The target was a DUF1330 domain-containing protein from Burkholderiales bacteria, possibly one domain of a longer chain. The binding site spanned strands, helices and a loop near the start of the sequence, and the binder was an antibody Fv.

Target sequence: MAAYAIGFITAHNTDWQKEYGEKMPAVFARHQGKVLAKSGAQKLEGDLQVGAMVVVVEFPTAEHAQAWYTDPEHEHLKQLRRTGADFDLILVNGI

Starting heavy and light chains: VH: QVQLQQPGAELVKPGASVKLSCKASGYTDTNDKMNWVKQRPGQGLEWIGNVYPSSGDTNYNEKFKNKATLTVDTSSSTAYMQLSSLTSDDSAFYYCVRSDKSGGYYWGQGTLVTVSA VL: EIVMTQAAPSVPVTPGESVSISCRSSKSLLDLFGTTFLNWFLQRPGQSPQLLIYRASNRYSGVPDRFSGSGSETAFTLRTSRVEAEDVGVYYCMQSYDARLTFGSGTKLELK

Structure prediction before any mutation:
């Protein structure tokens, strides 16, 4: 069923953000990814290290999410992002 | 931890050029920029420009485009700034400054350039 | 170009006092991913600048906890409690939102 990519990001500079922000929406669209949330997170309990922002993306299936993650254009954008951000990304299945 | 080594002083004549070095030691990420900053004695801080060690690409403050040339030698982990056509207005401390992934900014000790006849 | 303004050129203090230093930017320093790119440095006499605060509110490693930073978007404050003699020097704010770095004009902390 649906799958959810959850990312935790902290930027160290903005050099990569214009290209990333301009090109990533098309990569999401190609794989039917829908951004459901993009905000700072309020810690309610525990010691999870949350970055400056949490992003939640819904995909129709886990296979769509995997195809998004391995997309050749996304691979370029990952390398660009890694020059200026820390990023942790997990994939979870929906119910 | 990154350390930046700069020579302490340079005495130069008006009209000449000088090439200032900044040698990085410790862990460095080639994606982090090397910046150069001018400070006249008793004055504020003025950004000159930066260089990306991975590509050699540069950005300059418009004020310094015709004064400073920034380069990097990755094999020696050394960044350079050449100042041309020196005048007394160029007498200042010149710092190299590098960021890291944790949000740190590391400053060299600065090179005092004195332009004197 | 992002202009950084420190309105106070100097602040005289007595040891043990608390002090606040203000900085304003000509545009928001908040990026698309929730990071605010404002940094504070202290330059002690005869030394190069040293980082105190990064990303508006994070104390750099080894910086005493009497230093704190606050603010959002365009208005920022550095606070130090119980000023000590070693805190004398010039405090600069710097934006790193743009790769073309710009600094405030500095605020000198002087003992009375």
């Amino acid at each position: 069923m649906a799958a959810y990519a959850i990312g935790f990001i902290t930027a160290h500079n903005t050099d990569w953000q214009k290209e990333y922000g301009e090109k990533m929406p098309a990569v999401f669209a190609r794989h039917q990814g829908k951004v459901l949330a993009k905000s700072g997170a309020q810690k309610l309990e525990g010691d999870l290290q949350v970055g400056a922002m949490v992003v939640v993306v819904e995909f129709p299936t886990a296979e769509h999410a995997q195809a998004w993650y391995t997309d050749p254009e996304h691979e370029h954008l990952k390398q660009l992002r890694r020059t200026g951000a820390d990023f942790d990304l997990i994939l979870v299945n929906g119910i | 931890q990154v350390q930046l080594q700069q020579p302490g002083a340079e005495l130069v004549k008006p009209g000449a050029s000088v090439k200032l070095s900044c040698k990085a030691s410790g862990y460095t990420d080639t994606n982090d920029k090397m910046n150069w900053v001018k400070q006249r004695p008793g004055q504020g801080l003025e950004w000159i420009g930066n260089v990306y060690p991975s590509s050699g690409d540069t950005n300059y403050n418009e004020k310094f485009k015709n004064k400073a040339t920034l380069t990097v030698d990755t094999s020696s982990s050394t960044a350079y700034m050449q100042l041309s056509s020196l005048t007394s207005d160029d007498s200042a401390f010149y710092y190299c400054v590098r960021s890291d992934k944790s949000g740190g900014y590391y400053w060299g000790q600065g090179t005092l350039v004195t332009v004197s006849a | 170009e992002i202009v950084m303004t420190q309105a106070a050129p100097s602040v005289p203090v007595t040891p043990g006092e608390s002090v606040s230093i203000s900085c304003r930017s000509s545009k928001s320093l908040l990026d698309l991913f929730g990071t605010t790119f404002l940094n504070w440095f202290l330059q002690r006499p005869g030394q190069s600048p040293q980082l105190l605060i990064y990303r508006a509110s994070n104390r750099y490693s080894g910086v005493p906890d009497r230093f704190s930073g606050s603010g959002s978007e365009t208005a920022f404050t550095l606070r130090t409690s119980r000023v000590e003699a070693e805190d004398v020097g010039v405090y600069y704010c710097m934006q790193s939102y743009d790769a073309r770095l710009t600094f405030g004009s500095g605020t000198k902390l002087e003992l009375k």

All structures and effects described here came from a prediction model, not from measurement, and may not reflect real binding. Positions run sequentially along each chain, without an antibody numbering scheme. Binder residues are labelled heavy or light, and unlabelled residues belong to the target. The starting design was the first lead.

## Trial 1: light 31 and 37

The light chain took two mutations in CDR-L1, D to N at position 31 and F to Y at position 37. The aspartate had hydrogen-bonded to Q17 and packed against it, while the phenylalanine lay along A11, H12, N13 and T14.

Predicted binding fell steeply, and the model could not place the binder reliably. Either the lost charge or the added hydroxyl might have been responsible.

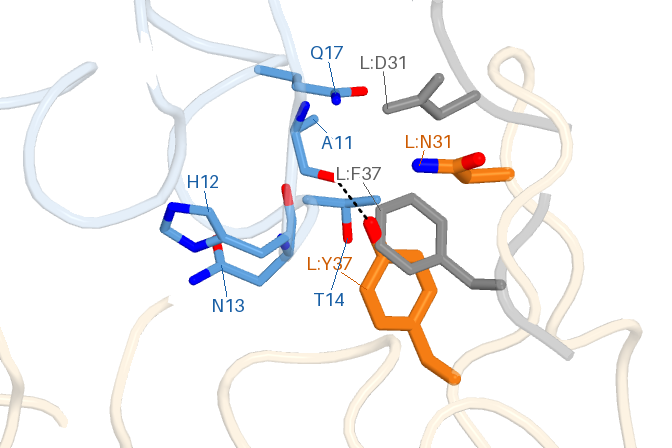
Light D to N at position 31 and F to Y at position 37 beside A11 to T14 and Q17, with old side chains gray, new ones orange and target residues blue. In every panel, a dashed line is a polar contact in that particular model; the description keeps to bonds found in a majority of the models.

## Trial 2: light 31 and 55

Next came light D to T at position 31 and R to Y at position 55. The aspartate had held Q17, and the arginine, in CDR-L2, had rested on T10 and hydrogen-bonded to H12.

This binder was likely far looser than the current lead, with no dependable pose. Both mutations removed a charged hydrogen-bonding group, so neither could be singled out.

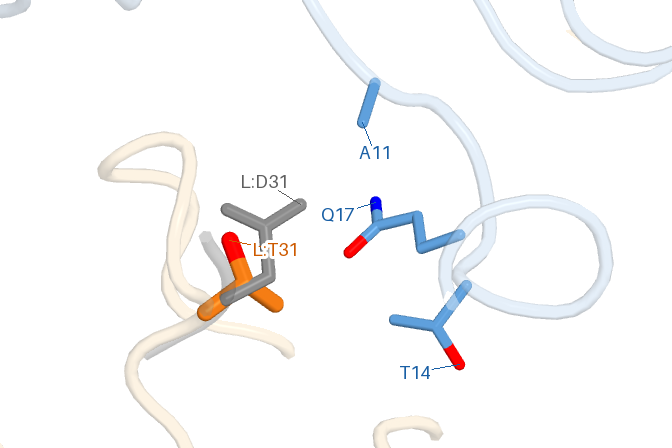
Light D to T at position 31, laid onto the earlier design's pose, with A11, T14 and Q17.

## Trial 3: heavy 101

In CDR-H3, heavy K to Y at position 101 replaced a residue whose backbone hydrogen-bonded to H12.

The variant was modelled as a poorer binder. Yet tyrosine kept that bond, packed on H12 and D86 and hydrogen-bonded to D86, while light L32 gained a backbone bond to Q17. The contacts did not explain the decline, though losing a positive charge near acidic D86 may have mattered.

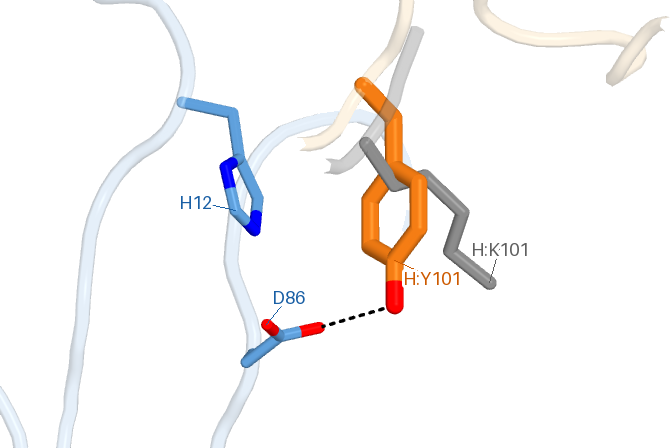
Heavy K to Y at position 101, with H12 and D86.

## Trial 4: light 33

Light F to L at position 33 altered a CDR-L1 residue nestled among I9, W16, Q17, Y20, K38 and M53.

The expected consequence was greatly weakened binding, and no reliable pose emerged. Leucine was hydrophobic too, but probably could not fill this pocket as a flat ring did.

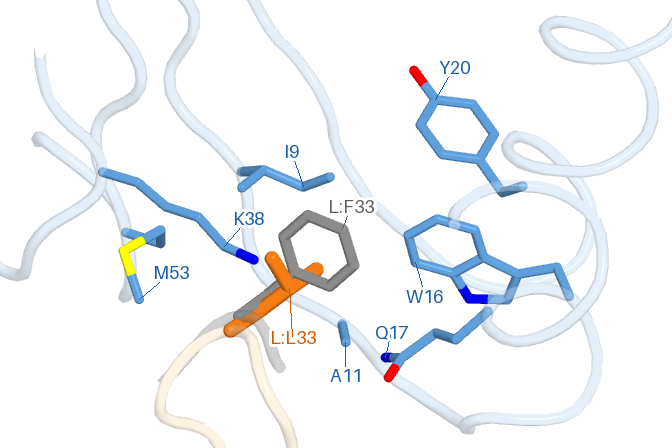
Light F to L at position 33, among I9, W16, Q17, Y20, K38 and M53.

## Trial 5: light 34

Light G to K at position 34 added a side chain where glycine had only grazed A52 and M53.

This form was predicted to grip just as tightly as the current lead, which stayed in place. Lysine packed on M53, so there was room, but the cost of confining a flexible, charged side chain may have offset the contact.

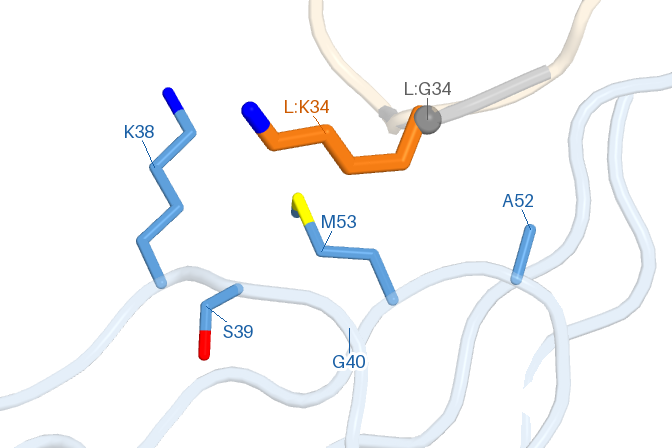
Light G to K at position 34, near K38, S39, G40, A52 and M53.

## Trial 6: light 32 and 33

This trial paired light L to I at position 32 with F to I at position 33. The leucine had brushed Q17, K38 and M53, beside the phenylalanine in its pocket.

Computed binding was impaired. Light I32 remained peripheral, while light I33 packed on I9, A11, W16 and M53 but no longer on Q17, Y20 or K38. The missing ring was a plausible cause, though the pairing left that unproven.

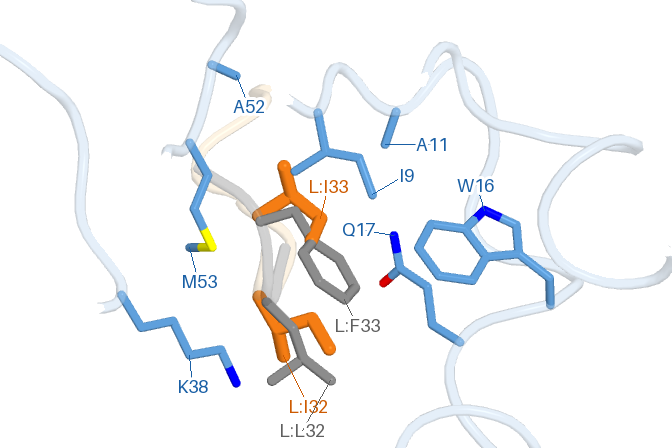
Light L to I at position 32 and F to I at position 33, with I9, A11, W16, Q17, K38 and M53.

## Trial 7: light 33

Light F to Y at position 33 put a hydroxyl on the ring that sat between I9, W16, M53 and their neighbors.

Predicted binding moved upward, and this variant became the current lead. Tyrosine kept packing on I9, W16, Q17, K38 and M53, though not Y20. No new hydrogen bond explained the gain, but a slightly polar ring may have suited a pocket partly lined by glutamine and lysine.

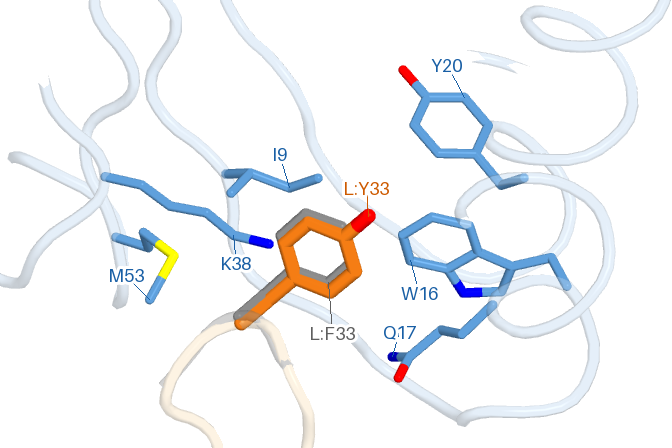
Light F to Y at position 33, with I9, W16, Q17, Y20, K38 and M53.

## Trial 8: light 32

Light L to M at position 32 changed a residue in only glancing contact with Q17, K38 and M53.

The binder was likely on par with the current lead, and the mutation was not kept. Methionine packed on Q17, but a greasy contact with that polar side chain apparently added little.

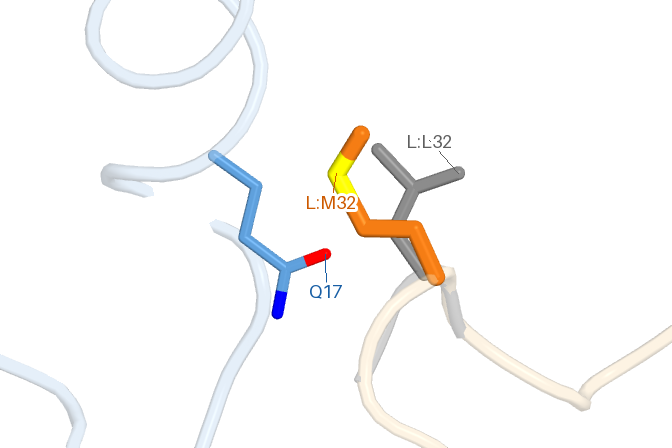
Light L to M at position 32, beside Q17.

## Trial 9: light 37

Light F to T at position 37 swapped out the ring lying along A11 to T14.

In the model, the variant was a much poorer binder and lacked a trustworthy pose. Threonine was probably too short to cover that stretch.

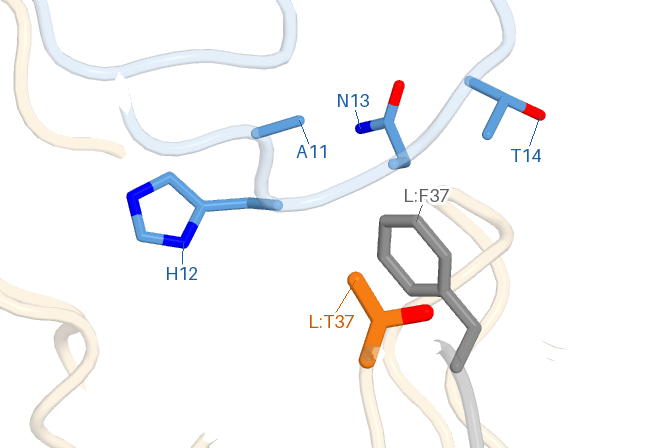
Light F to T at position 37, with A11, H12, N13 and T14.

## Trial 10: light 37 and 55

Light F to R at position 37 came with R to L at position 55. The old residues had covered A11 to T14 and contacted T10 and H12, respectively.

The predicted result was weakened binding. Light R37 hydrogen-bonded to the backbone of A11 and H12 and packed on N13 and T14, but light L55 made no lasting contact. Light Y97 lost its packing on T14, while light D31 gained some there and light L32 engaged Q17. The new bonds seemingly could not repay the loss of the ring, the original arginine, or both.

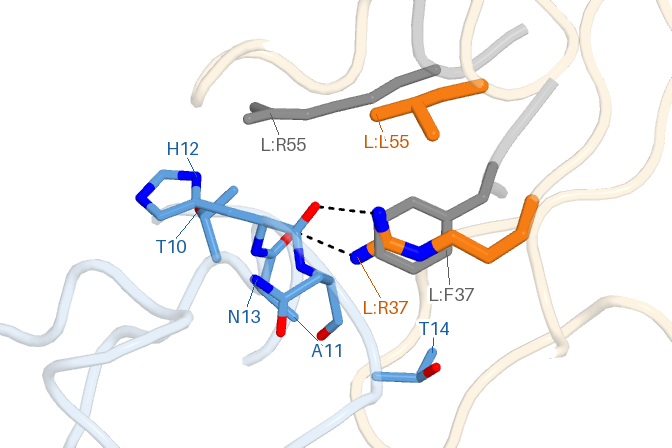
Light F to R at position 37 and R to L at position 55, along T10 to T14.

## Trial 11: light 33

Light Y to I at position 33 replaced the tyrosine packed against I9, W16, Q17, K38 and M53.

This form was expected to grip far less tightly, and its pose was uncertain. Like the leucine result, this suggested that the pocket preferred an aromatic ring to a branched aliphatic group.

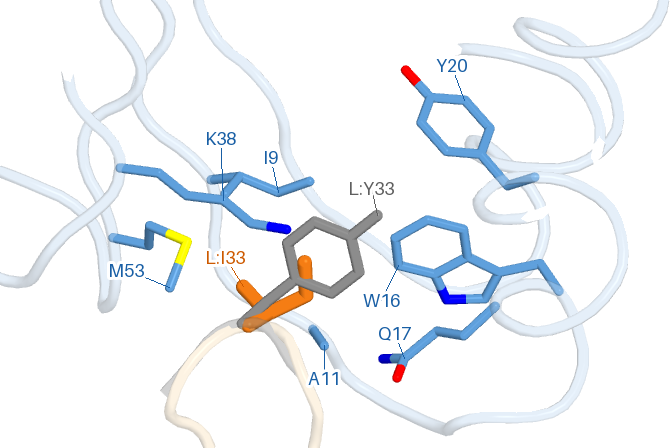
Light Y to I at position 33, among I9, W16, Q17, Y20, K38 and M53.

## Trial 12: heavy 52

In CDR-H2, heavy Y to V at position 52 removed a side chain that hydrogen-bonded to D15.

Modelled binding was preserved, and the current lead stood. Valine made no consistent contact, and the bonds from heavy K101 and light R55 to H12 also disappeared. The tyrosine's bond seemed dispensable, perhaps because heavy K33 already formed a salt bridge with D15.

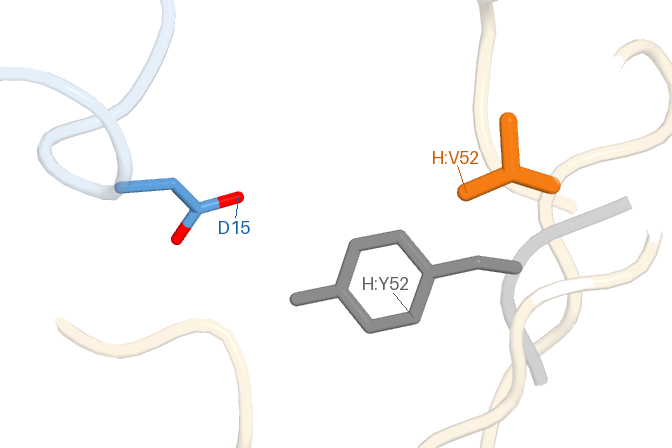
Heavy Y to V at position 52, near D15.

## Trial 13: light 32 and 37

Light L to N at position 32 accompanied F to H at position 37. The leucine had skimmed Q17, K38 and M53, and the phenylalanine had packed along A11 to T14.

Predicted binding rose, and both mutations entered the current lead. Each new residue touched the same neighbors as before, so contacts offered no explanation. Histidine may have suited the polar loop while keeping a flat ring, or asparagine may have suited a peripheral spot better than leucine.

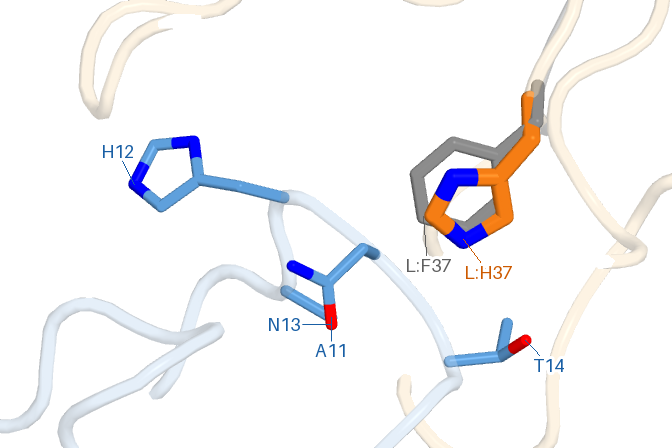
Light F to H at position 37, with A11, H12, N13 and T14.

## Trial 14: heavy 52

Heavy Y to K at position 52 replaced a tyrosine that now both hydrogen-bonded to D15 and packed on it.

The binder was likely about as tight as the current lead, which was retained. Despite its opposite charge, lysine formed no stable contact with D15, again suggesting that this position contributed little.

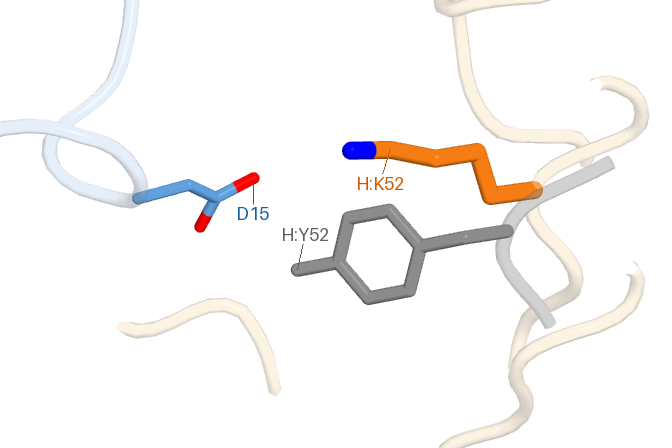
Heavy Y to K at position 52, near D15.

## Trial 15: light 31 and 35

Light D to N at position 31 was combined with T to A at position 35. The aspartate had bonded to Q17, while the threonine packed on A11 and hydrogen-bonded to its backbone.

The variant's computed binding was severely impaired, with no credible pose. Alanine could not supply a side-chain hydrogen bond, and asparagine lacked aspartate's charge, so either might have unsettled CDR-L1.

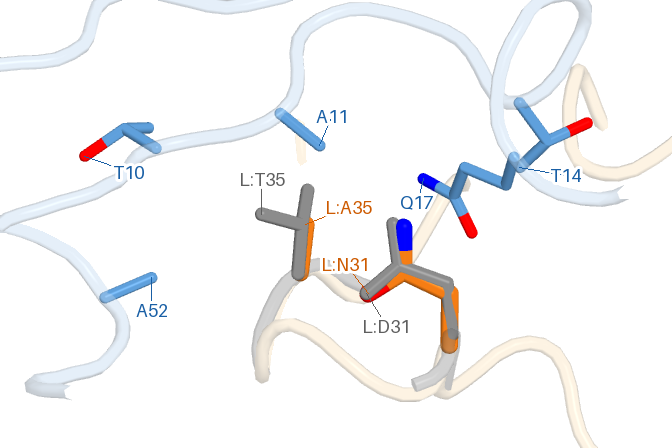
Light D to N at position 31 and T to A at position 35, laid onto the earlier design's pose, with T10, A11, T14, Q17 and A52.

## Trial 16: heavy 103 and light 34

Two glycines changed, through heavy G to N at position 103 and light G to P at position 34. The first had lightly touched H12, the second A52 and M53.

The expected effect was much weaker binding. Heavy N103 packed on H12 and hydrogen-bonded to it, and light P34 packed on M53, but heavy Y52 lost its D15 packing and light R55 its H12 bond. Backbone strain in either loop was a possible cause, particularly from rigid proline.

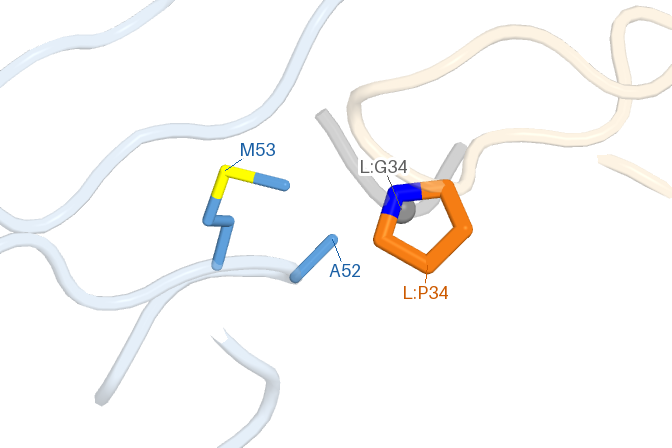
Light G to P at position 34, with A52 and M53.

## Trial 17: heavy 52 and light 35

Heavy Y to F at position 52 was paired with light T to R at position 35. The old residues had hydrogen-bonded to D15 and the A11 backbone, respectively.

This form was modelled to hold the target far more loosely. Heavy F52 only grazed D15, light R35 packed on A11 without the bond, and light H37 lost its A11 packing. Heavy N31 gained packing on T83 and heavy K101 a salt bridge with D86, evidently not enough. Since heavy position 52 had tolerated other mutations, losing the threonine was the likelier cause.

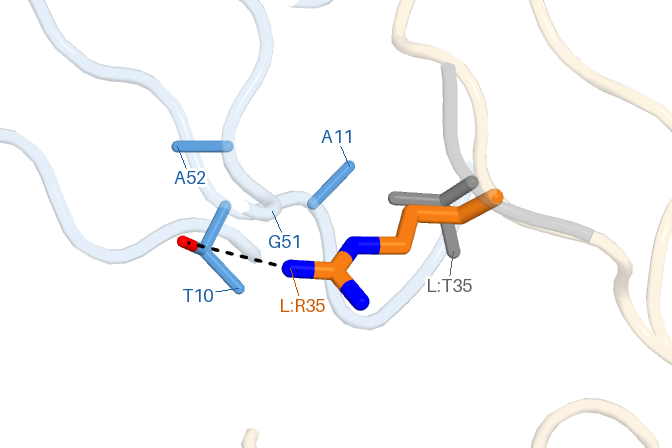
Light T to R at position 35, with T10, A11, G51 and A52.

## Trial 18: light 34

Light G to L at position 34 replaced the glycine that sat just within reach of A52 and M53.

Predicted binding improved, making this the current lead. Leucine packed on S39 and M53, although heavy Y52's packing on D15 and light R55's bond to H12 were lost. It probably filled spare space without lysine's charge or proline's backbone constraint.

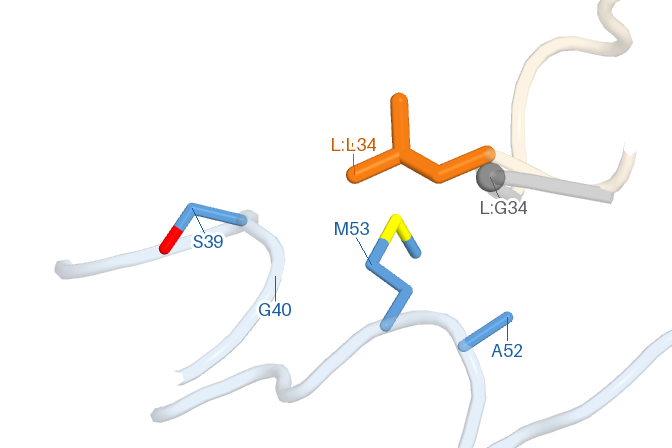
Light G to L at position 34, with S39, G40, A52 and M53.

## What the predictions favored

The best design came from trial 18 and carried light N32, Y33, L34 and H37. It had a confidently modelled interface and was predicted to bind far better than the start.

Final heavy and light chains: VH: QVQLQQPGAELVKPGASVKLSCKASGYTDTNDKMNWVKQRPGQGLEWIGNVYPSSGDTNYNEKFKNKATLTVDTSSSTAYMQLSSLTSDDSAFYYCVRSDKSGGYYWGQGTLVTVSA VL: EIVMTQAAPSVPVTPGESVSISCRSSKSLLDNYLTTHLNWFLQRPGQSPQLLIYRASNRYSGVPDRFSGSGSETAFTLRTSRVEAEDVGVYYCMQSYDARLTFGSGTKLELK

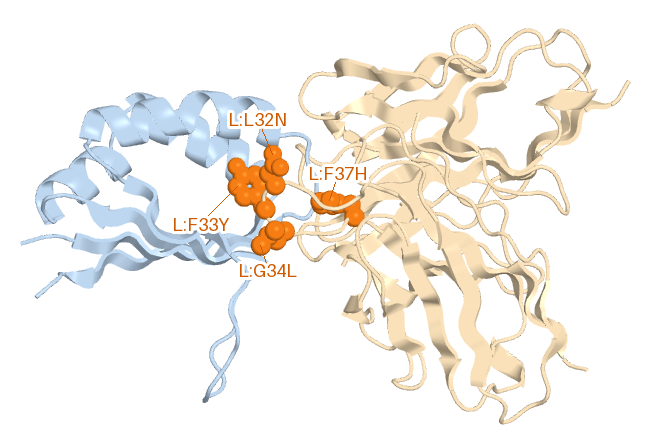
The final complex, with the target pale blue, the binder pale orange and side chains that differ from the start as orange spheres.

In these predictions, CDR-L1 carried the interface. They favored an aromatic ring, preferably tyrosine, at light 33 against I9, W16 and M53, and leucine at light 34 against S39 and M53. Light 37 suited a flat ring along A11 to T14, with histidine doing best alongside asparagine at light 32. Light D31 and T35, bonded to Q17 and the A11 backbone, looked worth keeping, although neither was mutated alone.

Around that core, heavy K33 paired with D15, light Y97 held T14 and light R55 rested on T10. Lysine was favored over tyrosine at heavy 101, while heavy 52 was permissive. The predictions argued against branched aliphatic residues at light 33, threonine at light 37 and, less certainly, proline at light 34 or arginine at light 35. Extra hydrogen bonds alone did not ensure better predicted binding.